# An antibody Fv against a Mytilus VWFC domain-containing protein

The target is a VWFC domain-containing protein from Mytilus.

Target sequence: MIATVILPLNPPLSLDCVYKGRVITNGTDYVSTGDCIKCRCSKGVMNCCSIGIRITSKPDDCKVVPDGPCSQKAVLIADETKPCPGGIGAVGR

Starting Fv, with VH and VL each numbered sequentially: VH: EVQLQQSGAELVRPGALVKLSCKASGFTITSRFMHWVKQRPEQGLEWIGRILPSIDLIIYDPKFQGKASITADTSSNTAYLQLSSLTSEDTAVYYCARRGGPPGPLGLGYWGQGTSVTVSS VL: DIQMTQSPASLSVSVGETVTITCRASENIDYDLAWYQQKQGKSPQLLVYAADELADGVPSRFSGSGSGTQYSLKINSLQSEDFGNYYCQHYDDDSPWTFGGGTKLEIK

All structures and binding outcomes here come from computation, not measurement.

## CDR-H3 and CDR-H2

Checked in silico, VH L106F looks like a wash. The leucine lies along target T56, S57 and K58, and the phenylalanine covers the same stretch while also reaching target I55. The site apparently has room for a ring without rewarding it, so leucine stays.

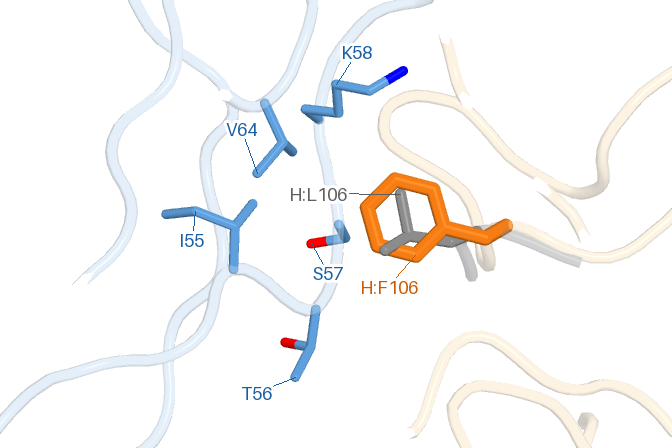
VH L106F beside target I55, T56, S57 and K58, with the old side chain gray, the new one orange and the target's residues blue. In every panel, a dashed line is a polar contact in that particular model; the text follows the consensus of the predictions, so the two can differ.

The VH I55L variant should bind more tightly than the running best. This CDR-H2 isoleucine only grazes target I77, whereas leucine settles against it. Moving the branch one carbon farther from the backbone probably lets the two hydrophobic side chains meet. This design becomes the running best.

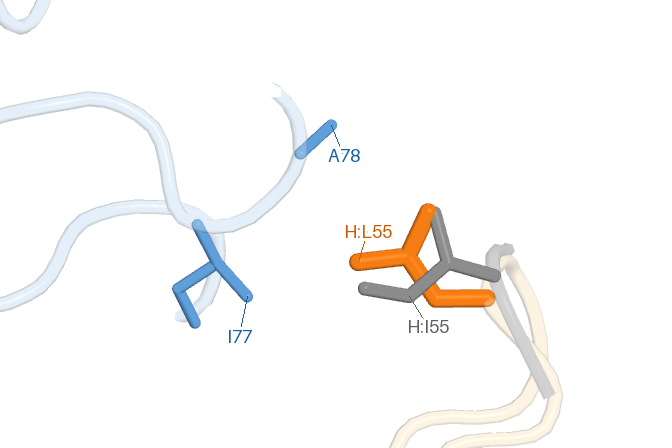
VH I55L with target I77 and A78.

## CDR-L1 and CDR-L3

VL Y31R is predicted to destabilize the complex. The tyrosine rests against target R54 and R93. Arginine keeps touching R54 and adds a backbone hydrogen bond, but brings positive charge close to positive charge. VL Y49 and A50 also lose target T56, and A50 loses its bond to R54. Repulsion may be unsettling the whole patch, and tyrosine is kept.

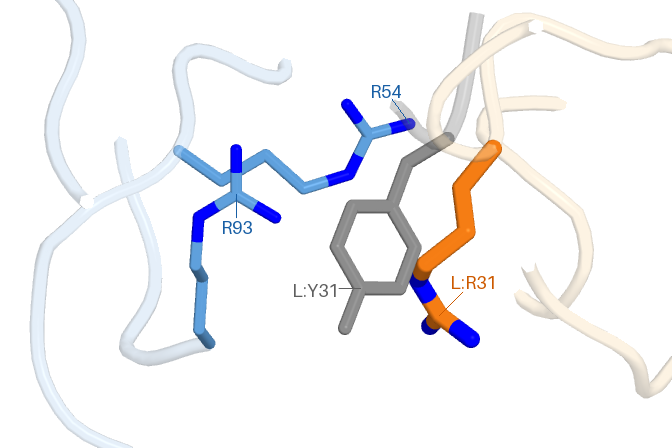
VL Y31R with target R54 and R93.

VL D30V looks like a downgrade in the model. The aspartate forms a salt bridge with target R93 and a hydrogen bond with Q72. Valine leans on Q72 and bonds to it through the backbone, but cannot pair with the arginine. New contacts elsewhere, including a hydrogen bond from VL D32 to Q72, evidently fail to compensate, so aspartate remains.

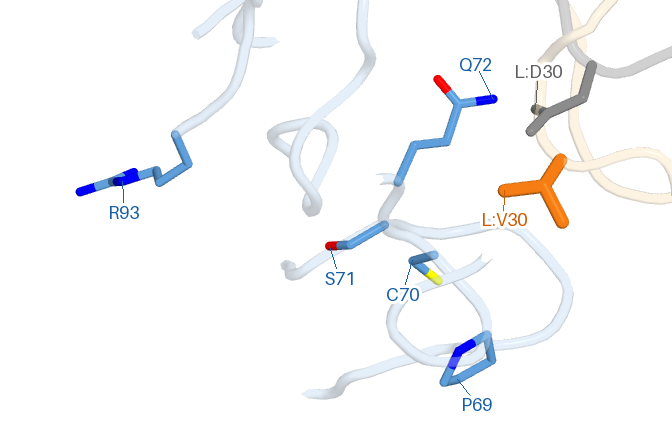
VL D30V with target S71, Q72 and R93.

VL D93E should bind less tightly than the running best. In CDR-L3, the aspartate pairs with target K58, lies against K63 and hydrogen-bonds to the V64 backbone. Glutamate retains only the K58 salt bridge, while VL D94 loses its bridge to K63 and VL E53 leaves target T56. With charge unchanged, the extra methylene is the likely problem, and the substitution is dropped.

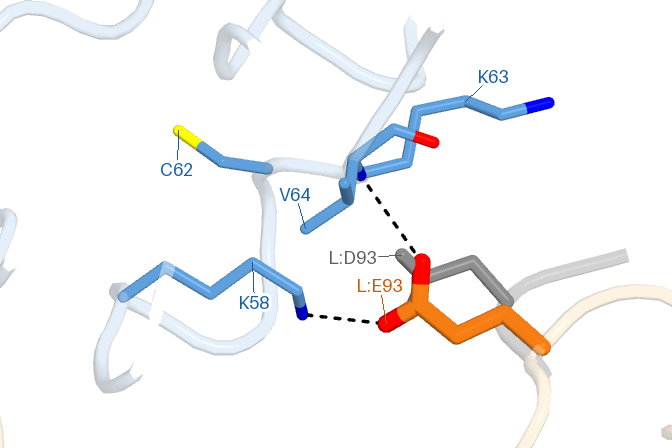
VL D93E with target K58, K63 and V64.

## Loops from both chains

Together, VH L55F, VL D30E and VL Y31R are predicted to destabilize the complex severely. The original residues touch target I77, Q72, R93 and R54, but the variant cannot be placed reliably, so there are no new contacts to read. VL Y31R is already unfavorable alone, though the other two may contribute. None is kept.

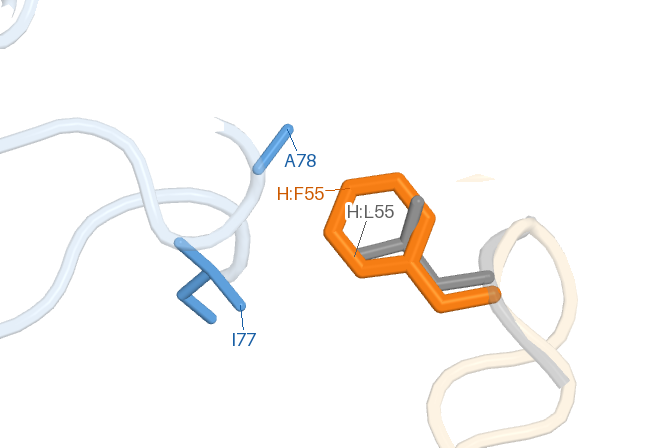
VH L55F with target I77 and A78.

In silico, VL D30N looks like a step down. Asparagine has nearly the shape of aspartate without its charge. It gives up the target R93 salt bridge and Q72 hydrogen bond, merely brushing R54 and Q72, and VL A50 slips off target T56. Taken with the valine result, this suggests that the carboxylate matters, and aspartate stays.

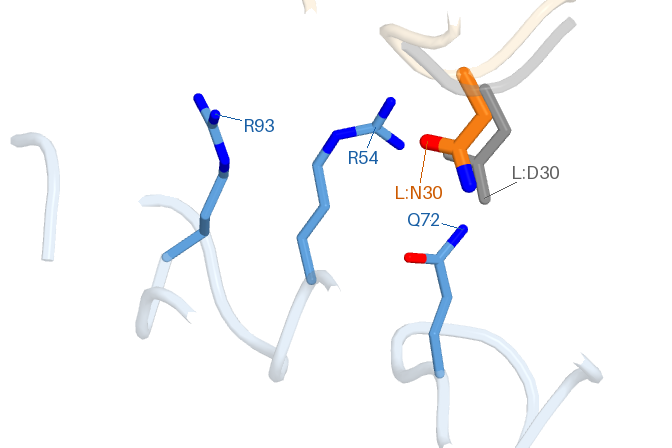
VL D30N with target R54, Q72 and R93.

The VH P105E variant should bind about as well as the running best. This CDR-H3 proline only skims target T56 and S57, and glutamate finds no lasting partner. VL Y49 loses T56 at little apparent cost. An added acid seems to offer nothing without a base to pair with, so proline is retained.

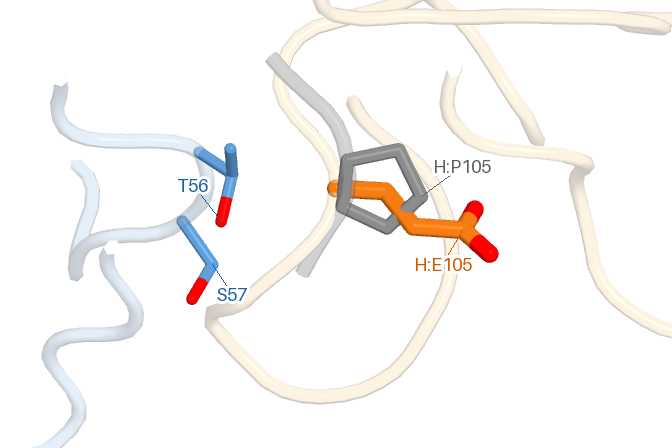
VH P105E with target T56 and S57.

Combining VH F33L, VH L52I and VL D30Y gives a far less stable predicted complex. Beforehand, VH F33 contacts target D60 and I77, VH L52 lightly touches D60, D61 and I77, and VL D30 holds Q72 and R93. Afterward, the model finds no trustworthy arrangement. Removing the aspartate is a plausible contributor, but the three effects cannot be separated, and all are discarded.

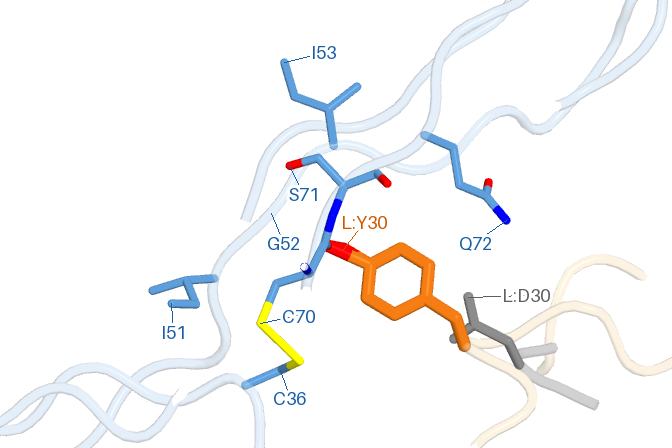
VL D30Y with target I51, G52, I53 and Q72.

## CDR-L2 and CDR-H1

VL A50Q looks like a major downgrade computationally. The alanine sits against target T56 while its backbone hydrogen-bonds to R54. With glutamine, the binding mode is too uncertain to interpret. My inference is that such a close approach to the target strand leaves no room for a long side chain. Alanine stays.

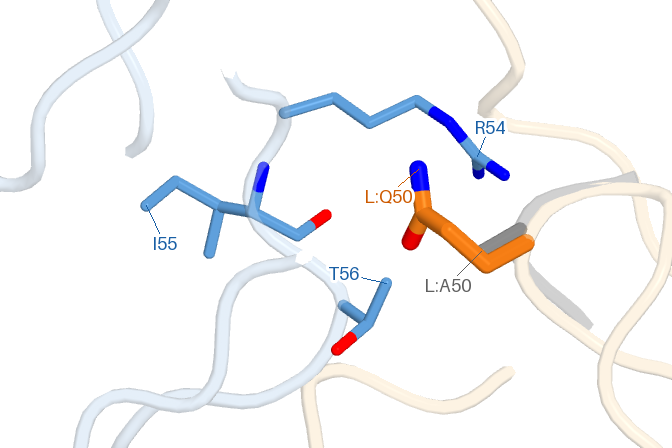
VL A50Q laid onto the earlier design's pose, with target R54, I55 and T56.

The VH F33I variant should bind more tightly than the running best. Both residues lie against target D60 and hydrogen-bond to it through the backbone. Isoleucine gives up the ring's contact with target I77, but VH L55 now reaches A78. The smaller side chain may let the neighboring loop seat better. This design is the new running best.

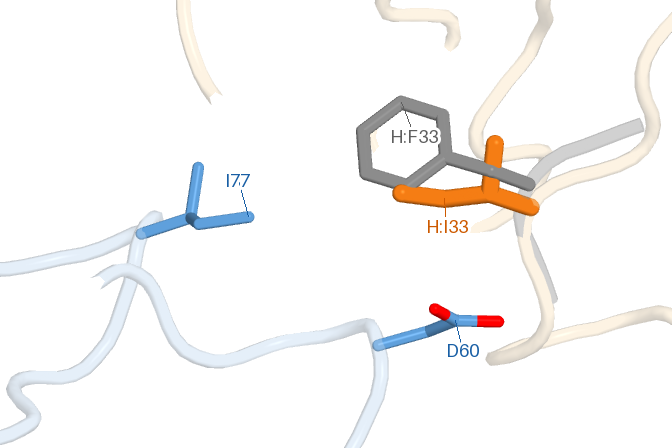
VH F33I with target D60 and I77.

VH R32F, VH I33L and VL Y31L together are predicted to weaken the complex. VH F32 trades the arginine's salt bridge with target D60 for a glancing touch, while VH L33 preserves the isoleucine's contacts. VL L31 stays against target R54 and adds a backbone hydrogen bond. VL D30 also engages R54, as VL A50 loses its bond there, and VH R99 shifts from target K58 to D60. The lost salt bridge is one suspect, but no substitution is isolated, and none carries forward.

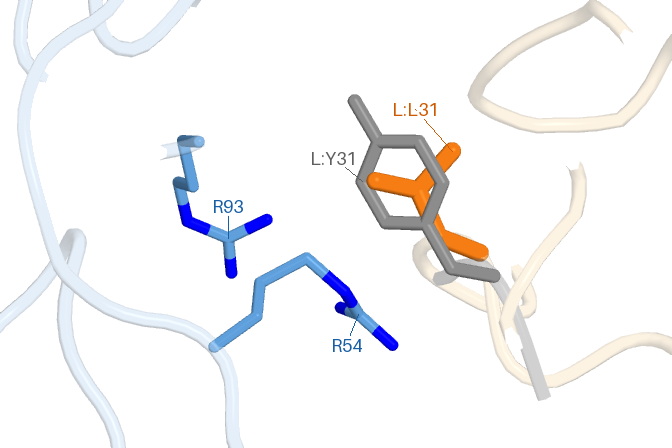
VL Y31L with target R54 and R93.

## Around target T56, K58 and K63

Checked in silico, VL D94W looks like a steep downgrade. The aspartate's salt bridge with target K63 becomes simple contact between indole and lysine. VH R99 also loses its packing against target K58, and VL E53 against T56. A bulky neutral ring appears to be a poor replacement for the charge pair, so aspartate is kept.

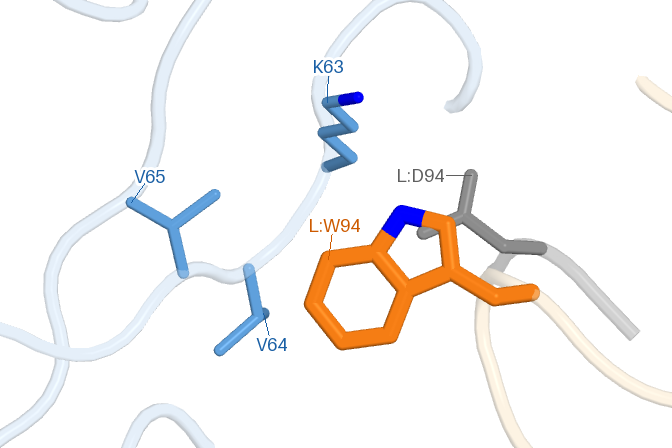
VL D94W with target K63, V64 and V65.

VL D93Y should bind more weakly than the running best. Tyrosine touches target K63 and I77, and VL Y31 picks up target R93, but the K58 salt bridge and V64 hydrogen bond disappear. Glutamate also loses that hydrogen bond, which suggests the site needs a short acid able to reach both lysine and backbone. Aspartate remains.

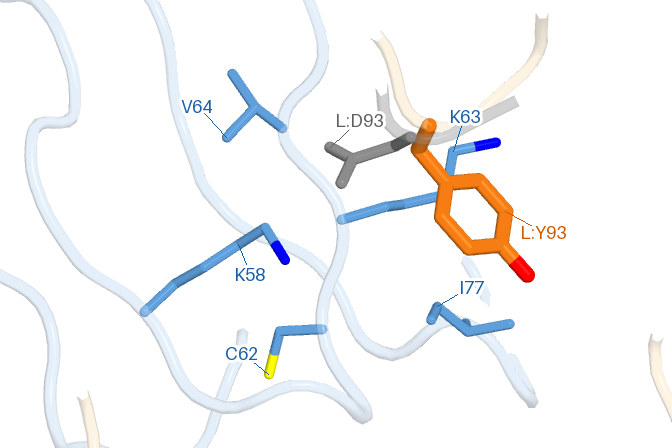
VL D93Y with target K58, K63, V64 and I77.

VH P105I, VH L106M and VL E53I together are predicted to stabilize the complex. VH I105 skims target T56 and S57 as proline does, VH M106 extends the leucine's contacts to target I55, and VL I53 replaces glutamate with a nonpolar surface against T56. VH G104 gains a main-chain hydrogen bond with target K58, while VH R99 stops packing against that lysine. Releasing the proline may let the loop form the new bond, but the credit belongs to the group, and all three are kept.

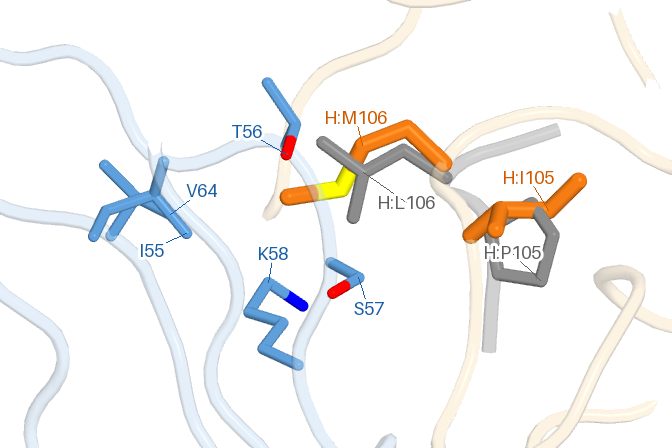
VH L106M and P105I with target I55, T56, S57 and K58.

## What the target wants

The best design carries VH F33I, I55L, P105I and L106M with VL E53I. It has a confidently modelled interface and is predicted to bind far better than the start.

Final sequence: VH: EVQLQQSGAELVRPGALVKLSCKASGFTITSRIMHWVKQRPEQGLEWIGRILPSLDLIIYDPKFQGKASITADTSSNTAYLQLSSLTSEDTAVYYCARRGGPPGIMGLGYWGQGTSVTVSS VL: DIQMTQSPASLSVSVGETVTITCRASENIDYDLAWYQQKQGKSPQLLVYAADILADGVPSRFSGSGSGTQYSLKINSLQSEDFGNYYCQHYDDDSPWTFGGGTKLEIK

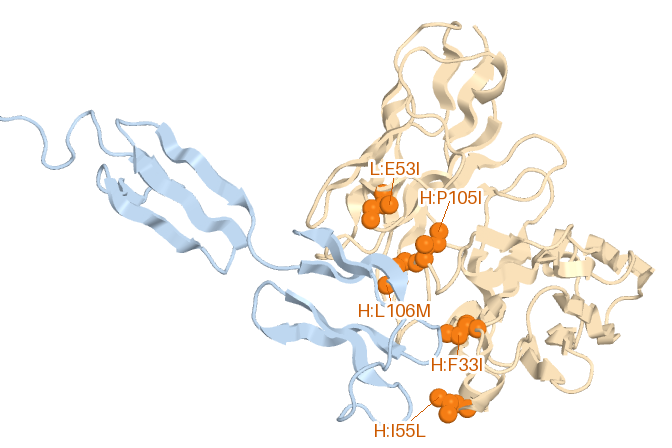
The whole final complex, with the target pale blue, the binder pale orange and side chains that differ from the start as orange spheres.

The predictions favor light-chain aspartates facing the target's basic residues: VL D30 for R93, D93 for K58 and the V64 backbone, and D94 for K63. VL D52 also pairs with target R54, though it is untested.

Along the target strand from R54 to K58, they favor tyrosine at VL 31, a small residue at VL 50 and a hydrophobic one at VH 106, with M106 supported only alongside VH I105 and VL I53. Aliphatic side chains suit the other patch, with VH I33 against target D60 and VH L55 against I77 and A78. In the final model, VH R99 supplies the salt bridge to D60.

The modelled results argue against neutralizing VL D30, D93 or D94, lengthening VL D93, placing arginine at VL 31 or crowding VL 50. Extra hydrophobic contact does not appear to repay a lost charge pair on this target.